The target is the replication factor A C-terminal domain-containing protein of Cannabis sativa.

Target sequence: MTALQPTEIAKFWIQGKVVIKNLSQSFYYMSCPGCNKGAQKNYNERFLCLCGYESTATPRARIYGQINDDTGSVSVIMFGHEAEQVLGCYATKIIEYSEEEKNKHIENVINELTTKYWILQIYADQEKMKTQRYKNFNVYSIEEAKQEEVPNSSS

Starting binder: QDRELSRLRDAMNRYFYGGARIIFSIKEFRRINDEARAMLEAGESPEAVKRFMLAEIEEVERRAAQ

In silico complex, binder last:
């Protein structure tokens, strides 16, 4: 039995529906593109990040949500590409919307989510397990479950 | 090596999940993680927690194979 490596995180495959209960979240944050840490900067504002790189603040998609299956619910947070798959658009598009356009888009996303089923890998590291009472588990990967034909599905 | 990168990724997933092809119910995921958290809070070693998680994953796989 091999122990977990310091950089390896136990990831669990789950499946279910994505539910977004908090509709007032922004669905993005301004980030350093070099390290993905949040930046208190305006869109496209240049700054020197604590990671040591001078970069342009860039919106990065972020969704706080839940995954429901027939046995329960788990709170998750997803970022970047994974969040954009759920949103159906880039974070740069979200930040450009008026509030009315954003609300309409999110309403459409919520409606579409009622009919979609997803397969995900989620994780938490041991440090977060020790320090957080309530955890949003991180999404490592997400894909929509489709009834795609396997080459020999009838047999 | 037509699938070497994919095989490496699968091997890493199997190492920690007891198999990349096993989908956990959310109930089972929460039970395993709640117990692992309780062990950490009680001062159990990281190695004991990892052994527990792997043993629970193996048990889920065993039940799924029945």

All structures and effects described here were computed, and none has been confirmed by experiment.

## Round 1: E47L

Predicted binding was essentially unchanged by E47L. In the binder's third helix, Glu47 had no stable contact, and leucine only grazed target Leu4, apparently burying too little to matter. The starting design remained the running best.

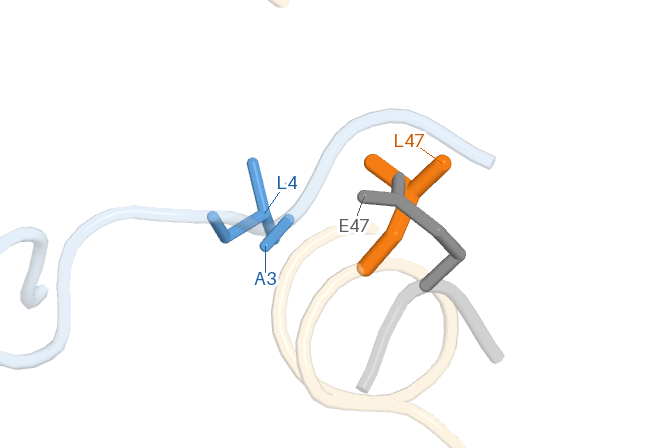
E47L beside target Ala3 and Leu4, with the old side chain gray, the new one orange and target residues blue. Each close-up shows one of several predicted models, with close polar atoms joined by dashes; the description keeps to bonds found in a majority of the models.

## Round 2: Y15F

Y15F also left predicted binding about level and was not kept. Neither ring engaged the target steadily from this first-helix position, although the binder shifted and its Phe16 left target Ala10.

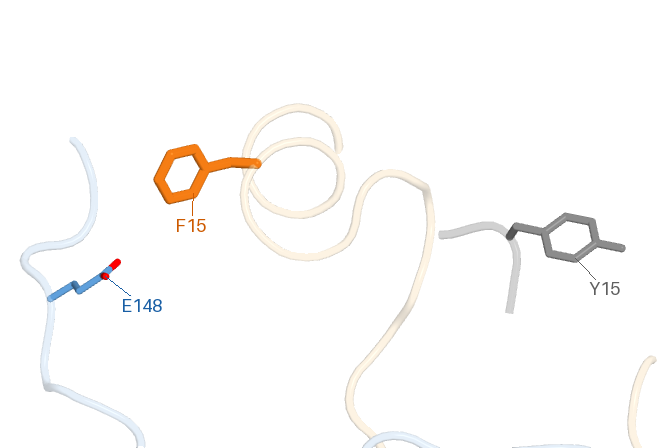
Y15F near target Glu148, with the old binder overlaid on the new pose.

## Round 3: S25V+I32F

S25V+I32F was predicted to diminish binding and was dropped. The binder's loop residue Ser25 had rested against target Thr71, whereas valine only brushed Thr71 and Asp69. In the second helix, position 32 still met target Phe12. A branched, nonpolar residue may suit the polar turn poorly, but neither mutation was tested alone.

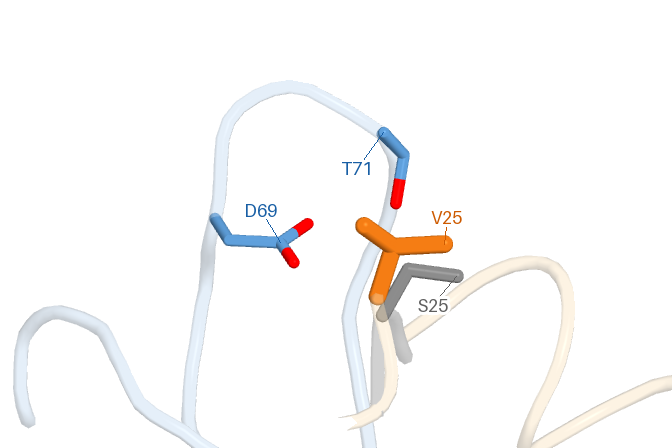
S25V beside target Asp69 and Thr71.

## Round 4: Y17N+M53Q

With Y17N+M53Q, predicted binding improved, giving a new running best. In the third helix, Gln53 preserved methionine's packing against target Phe12 and also reached Ala10. Loop position 17 had no persistent contact before or after, so the added packing offered one possible explanation without settling which mutation helped.

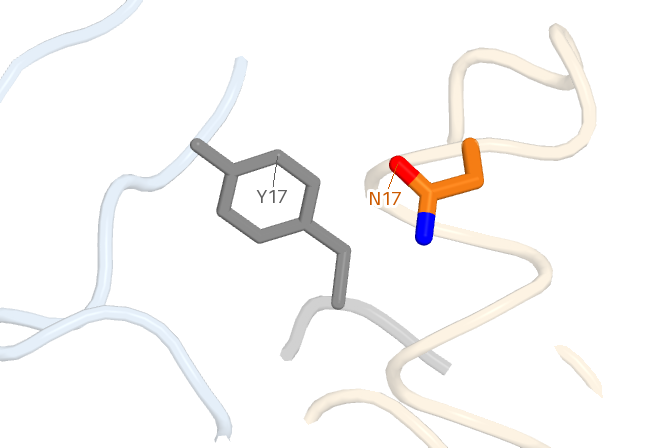
Y17N, with the old binder overlaid on the new pose and no target residue close enough to draw.

## Round 5: I22V+L40R

I22V+L40R was predicted to boost binding, and both mutations were carried forward. Loop position 22 still just skimmed target Trp13. In the second helix, Leu40 had lain against target Gln126, Met129 and Lys130; arginine touched only Gln126 but hydrogen-bonded to it. Binder Arg37 and Pro46 lost contacts with this same helix. A polar partner may have suited Gln126, though the pair's effects were not separated.

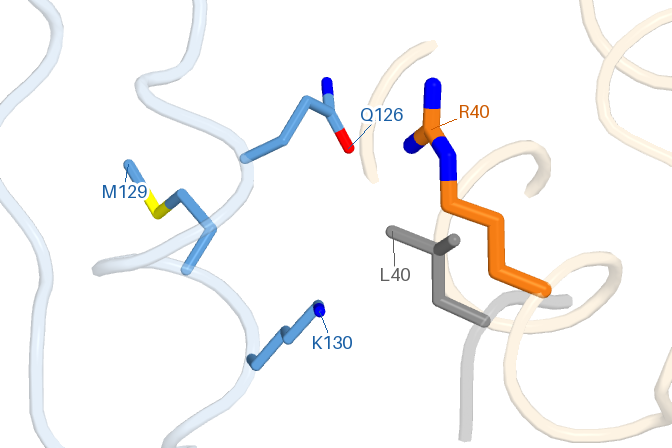
L40R with target Gln126, Met129 and Lys130.

## Round 6: R21V+I26P

Predicted binding was far weaker with R21V+I26P, which was discarded. The binder could no longer be placed reliably. Its loop residue Arg21 had packed against target Trp13 and Ile119 and formed a salt bridge with Glu143. Ile26, opening the second helix, had nestled among target residues from Ile67 to Val74, with backbone hydrogen bonds to Asp69 and Thr71. Valine lacks a charge and proline a backbone NH, so either could have removed an anchor.

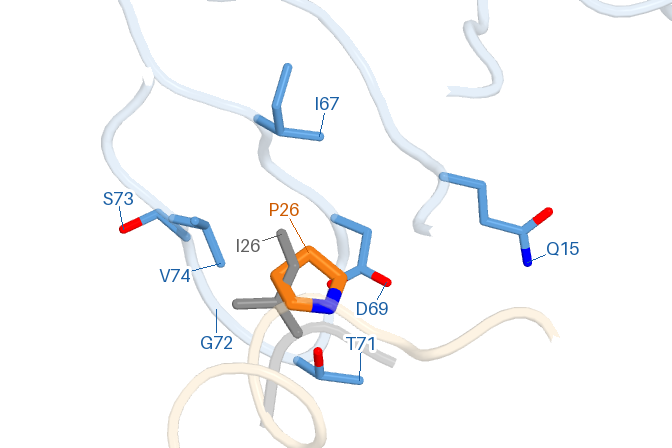
I26P among target Gln15, Ile67, Asp69 and Thr71 to Val74.

## Round 7: N17S+I57R

N17S+I57R sharply reduced predicted binding and was set aside. In the running best, binder Asn17 by now hydrogen-bonded to target Lys11 and the Thr7 backbone, while Ile57 in the third helix leaned on target Phe12. Neither replacement held a contact, and binder Arg21 left target Ile119. Serine may have been too short, and arginine too polar for the aromatic patch.

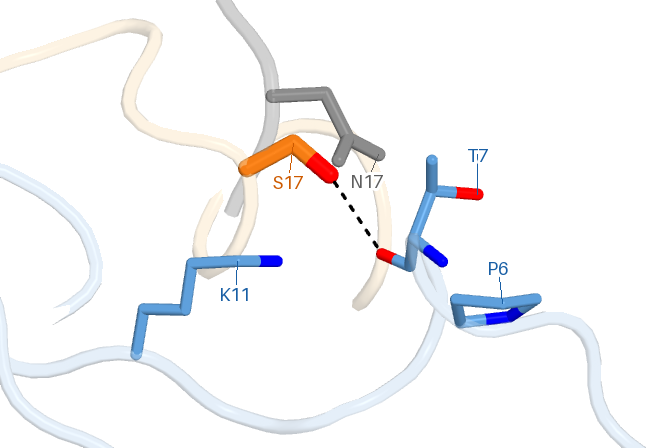
N17S near target Pro6, Thr7 and Lys11.

## Round 8: N17Y

The reversion N17Y weakened predicted binding, so asparagine stayed. Tyrosine made none of its hydrogen bonds to target Thr7 and Lys11, and binder Phe16 lost touch with target Ile9. This single mutation supported a role for Asn17, whose compact amide probably fitted the polar groups better than a bulky ring.

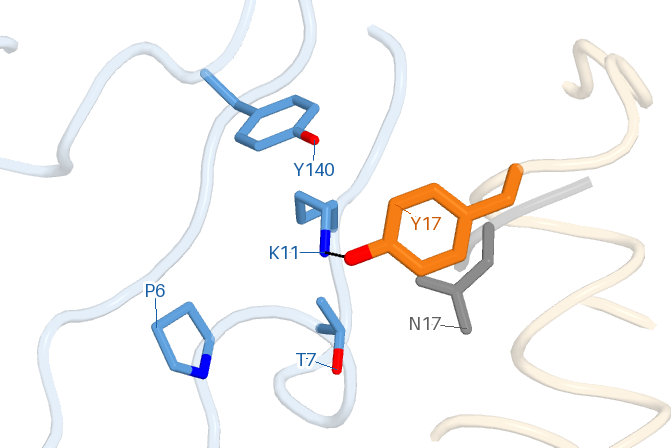
N17Y near target Pro6, Thr7, Lys11 and Tyr140.

## Round 9: F24L

Predicted binding was stronger with F24L, which became the running best. Both residues at this loop position packed against target Phe12 and made a backbone hydrogen bond with the Trp13 backbone. Binder Phe16 and Ile32 gave up contacts with target Ile9 and Phe12, respectively. The contacts did not explain the gain, though leucine may have fitted more easily.

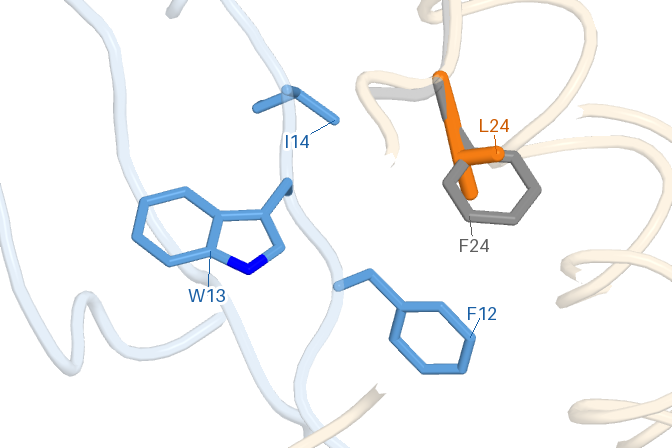
F24L against target Phe12, Trp13 and Ile14.

## Round 10: F16L+S25T

F16L+S25T lowered predicted binding and was not adopted. At the end of the first helix, Phe16 had covered target Ala10 and Lys11, its backbone hydrogen-bonding to Gln121. Leucine kept none of this, and binder Asn17 lost its bond to Lys11. Because Thr25 still met target Thr71, the missing ring seemed the likelier cause.

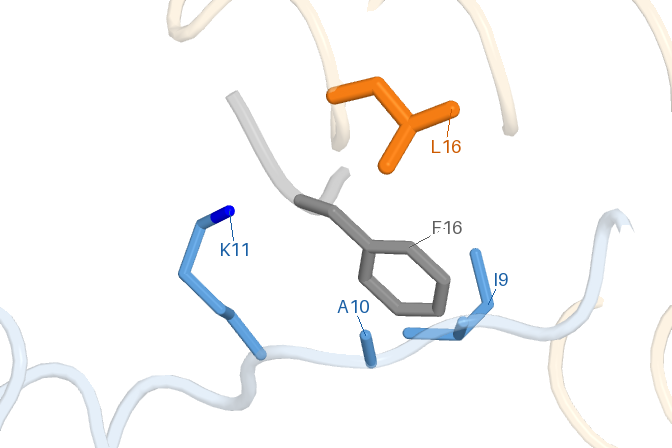
F16L beside target Ile9, Ala10 and Lys11.

## Round 11: F16Y+L24F

F16Y+L24F was predicted to diminish binding greatly and was rejected. Binder Tyr16 retained only target Ala10, and Asn17 again parted from Lys11. Phe24 made the same contacts as leucine but undid the mutation favored in round 9. Tyrosine's hydroxyl may have added to that cost by unseating the ring.

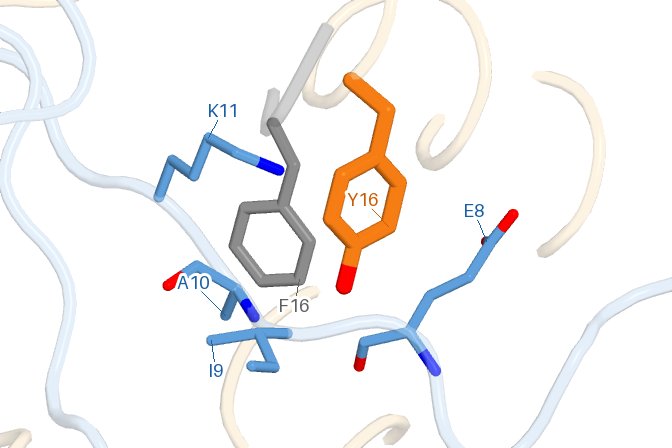
F16Y beside target Glu8, Ile9, Ala10 and Lys11.

## Round 12: R21V+I23R

Predicted binding fell steeply with R21V+I23R, and the running best stood. Binder Val21 lost the salt bridge to target Glu143 and scarcely reached Trp13. In the same loop, Arg23 gave up isoleucine's packing on target Ile14, but met Trp13 and Ile119 and hydrogen-bonded to Gln15 and the Glu149 backbone. Binder Tyr15 also gained contacts, while Asn17 released target Lys11. The new interactions apparently could not replace those lost.

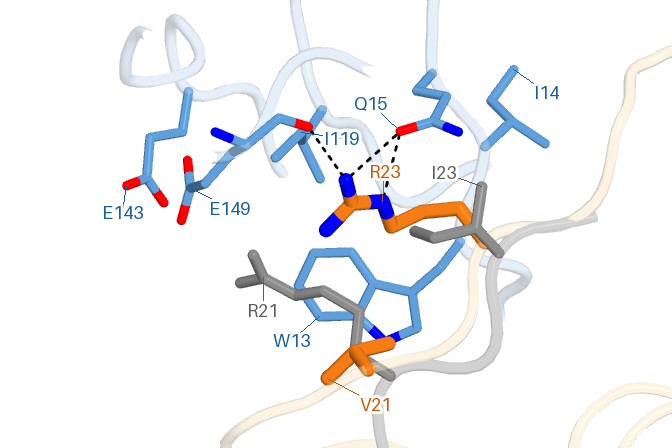
R21V+I23R among target Trp13, Ile14, Gln15, Ile119, Glu143 and Glu149.

## Round 13: P46F

P46F made little difference to predicted binding and was not retained. Where proline had no lasting contact from the third helix, phenylalanine lay against target Leu4 and Glu8. As in round 1, reaching the target's N-terminal segment seemed to offer little.

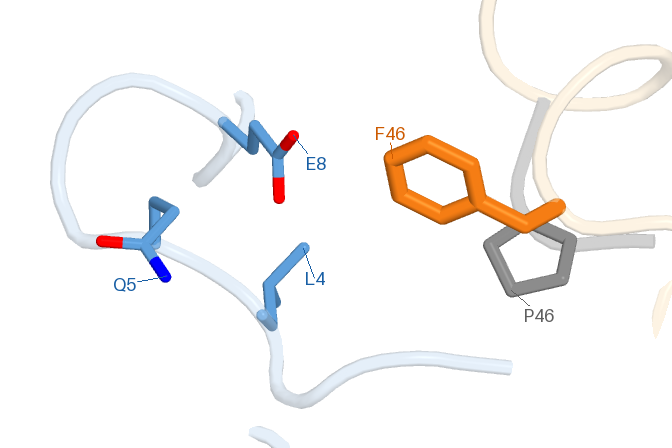
P46F near target Leu4, Gln5 and Glu8.

## Round 14: Y15L+V22L

Y15L+V22L left predicted binding much weaker and was abandoned. Binder Tyr15 had only grazed target Lys11 and Trp13; leucine packed against Phe12 and formed a backbone hydrogen bond with Lys11. Position 22 remained marginal to target Trp13. Binder Asn17 lost its Lys11 bond, suggesting a local rearrangement, but the contacts hardly accounted for so large a drop.

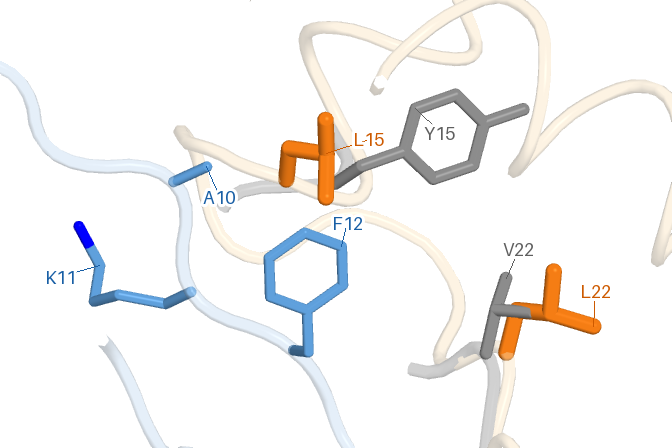
Y15L+V22L with target Ala10, Lys11 and Phe12.

## Round 15: L8D+R21N

With L8D+R21N, predicted binding was greatly reduced, and neither mutation was kept. Binder Asn21 made none of arginine's contacts with target Trp13, Ile119 and Glu143. The binder shifted, its Phe16 and Asn17 leaving target Ala10 and Lys11. Position 8 had no steady target contact either way, but aspartate could have destabilized the first helix.

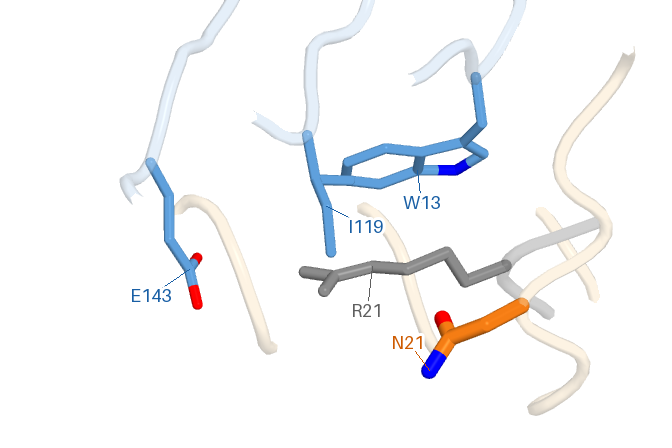
R21N near target Trp13, Ile119 and Glu143.

## Round 16: L8F+K50E

L8F+K50E gave weaker predicted binding and was not taken up. Binder position 8 again stayed clear of the target. In the third helix, Lys50 had hydrogen-bonded to the backbone of target Glu8. Glutamate could not donate that bond and may have been repelled by the acidic side chain, although a cost from Phe8 could not be excluded.

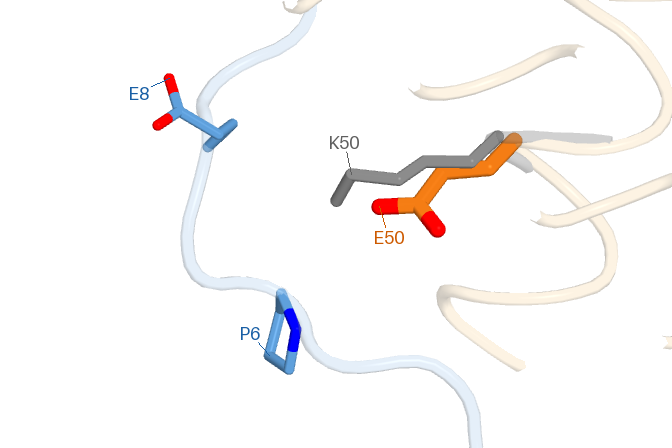
K50E beside target Pro6 and Glu8.

## What the predictions favor

The best design came from round 9 and carried Y17N+I22V+F24L+L40R+M53Q. Its predicted binding was far stronger than the starting binder's, with a confidently modelled interface.

Final binder: QDRELSRLRDAMNRYFNGGARVILSIKEFRRINDEARAMREAGESPEAVKRFQLAEIEEVERRAAQ

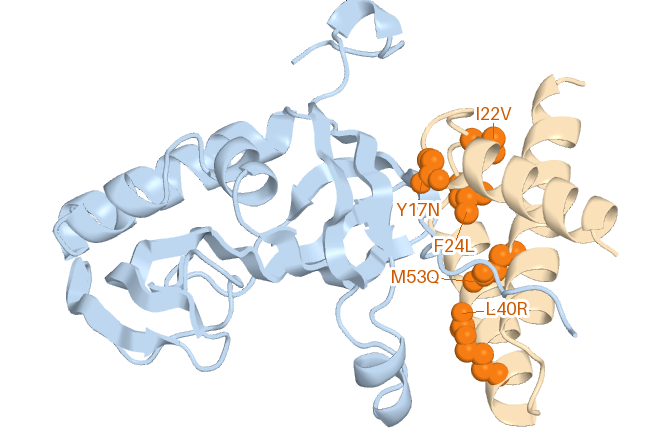
The final complex, with the target pale blue, the binder pale orange and mutated side chains as orange spheres.

The predictions favor surrounding target Phe12 with uncharged side chains, here binder Leu24, Phe29, Gln53 and Ile57. They favor nonpolar Ile23 against target Ile14, backbone pairing of Leu24 with target Trp13, and small Ser25 followed by Ile26 at the target's turn around Thr71. Binder Phe16 supplies a ring over target Ala10 and Lys11. The preferred polar partners are Asn17's amide for target Lys11, Arg21's long, positive side chain for target Glu143, and Lys50 for the target's Glu8 backbone. Arg40's bond to target Gln126 was absent from the final model, leaving its role uncertain.

Most of these preferences rest on paired mutations, and only positions 17 and 24 were isolated. With that caution, the predictions argue against shortening Arg21, replacing Phe16, or placing proline at 26, arginine at 57 or acid at 50. Extra contacts are not expected to help if they disturb the Asn17 bond to target Lys11, whose loss repeatedly accompanied weaker predicted binding.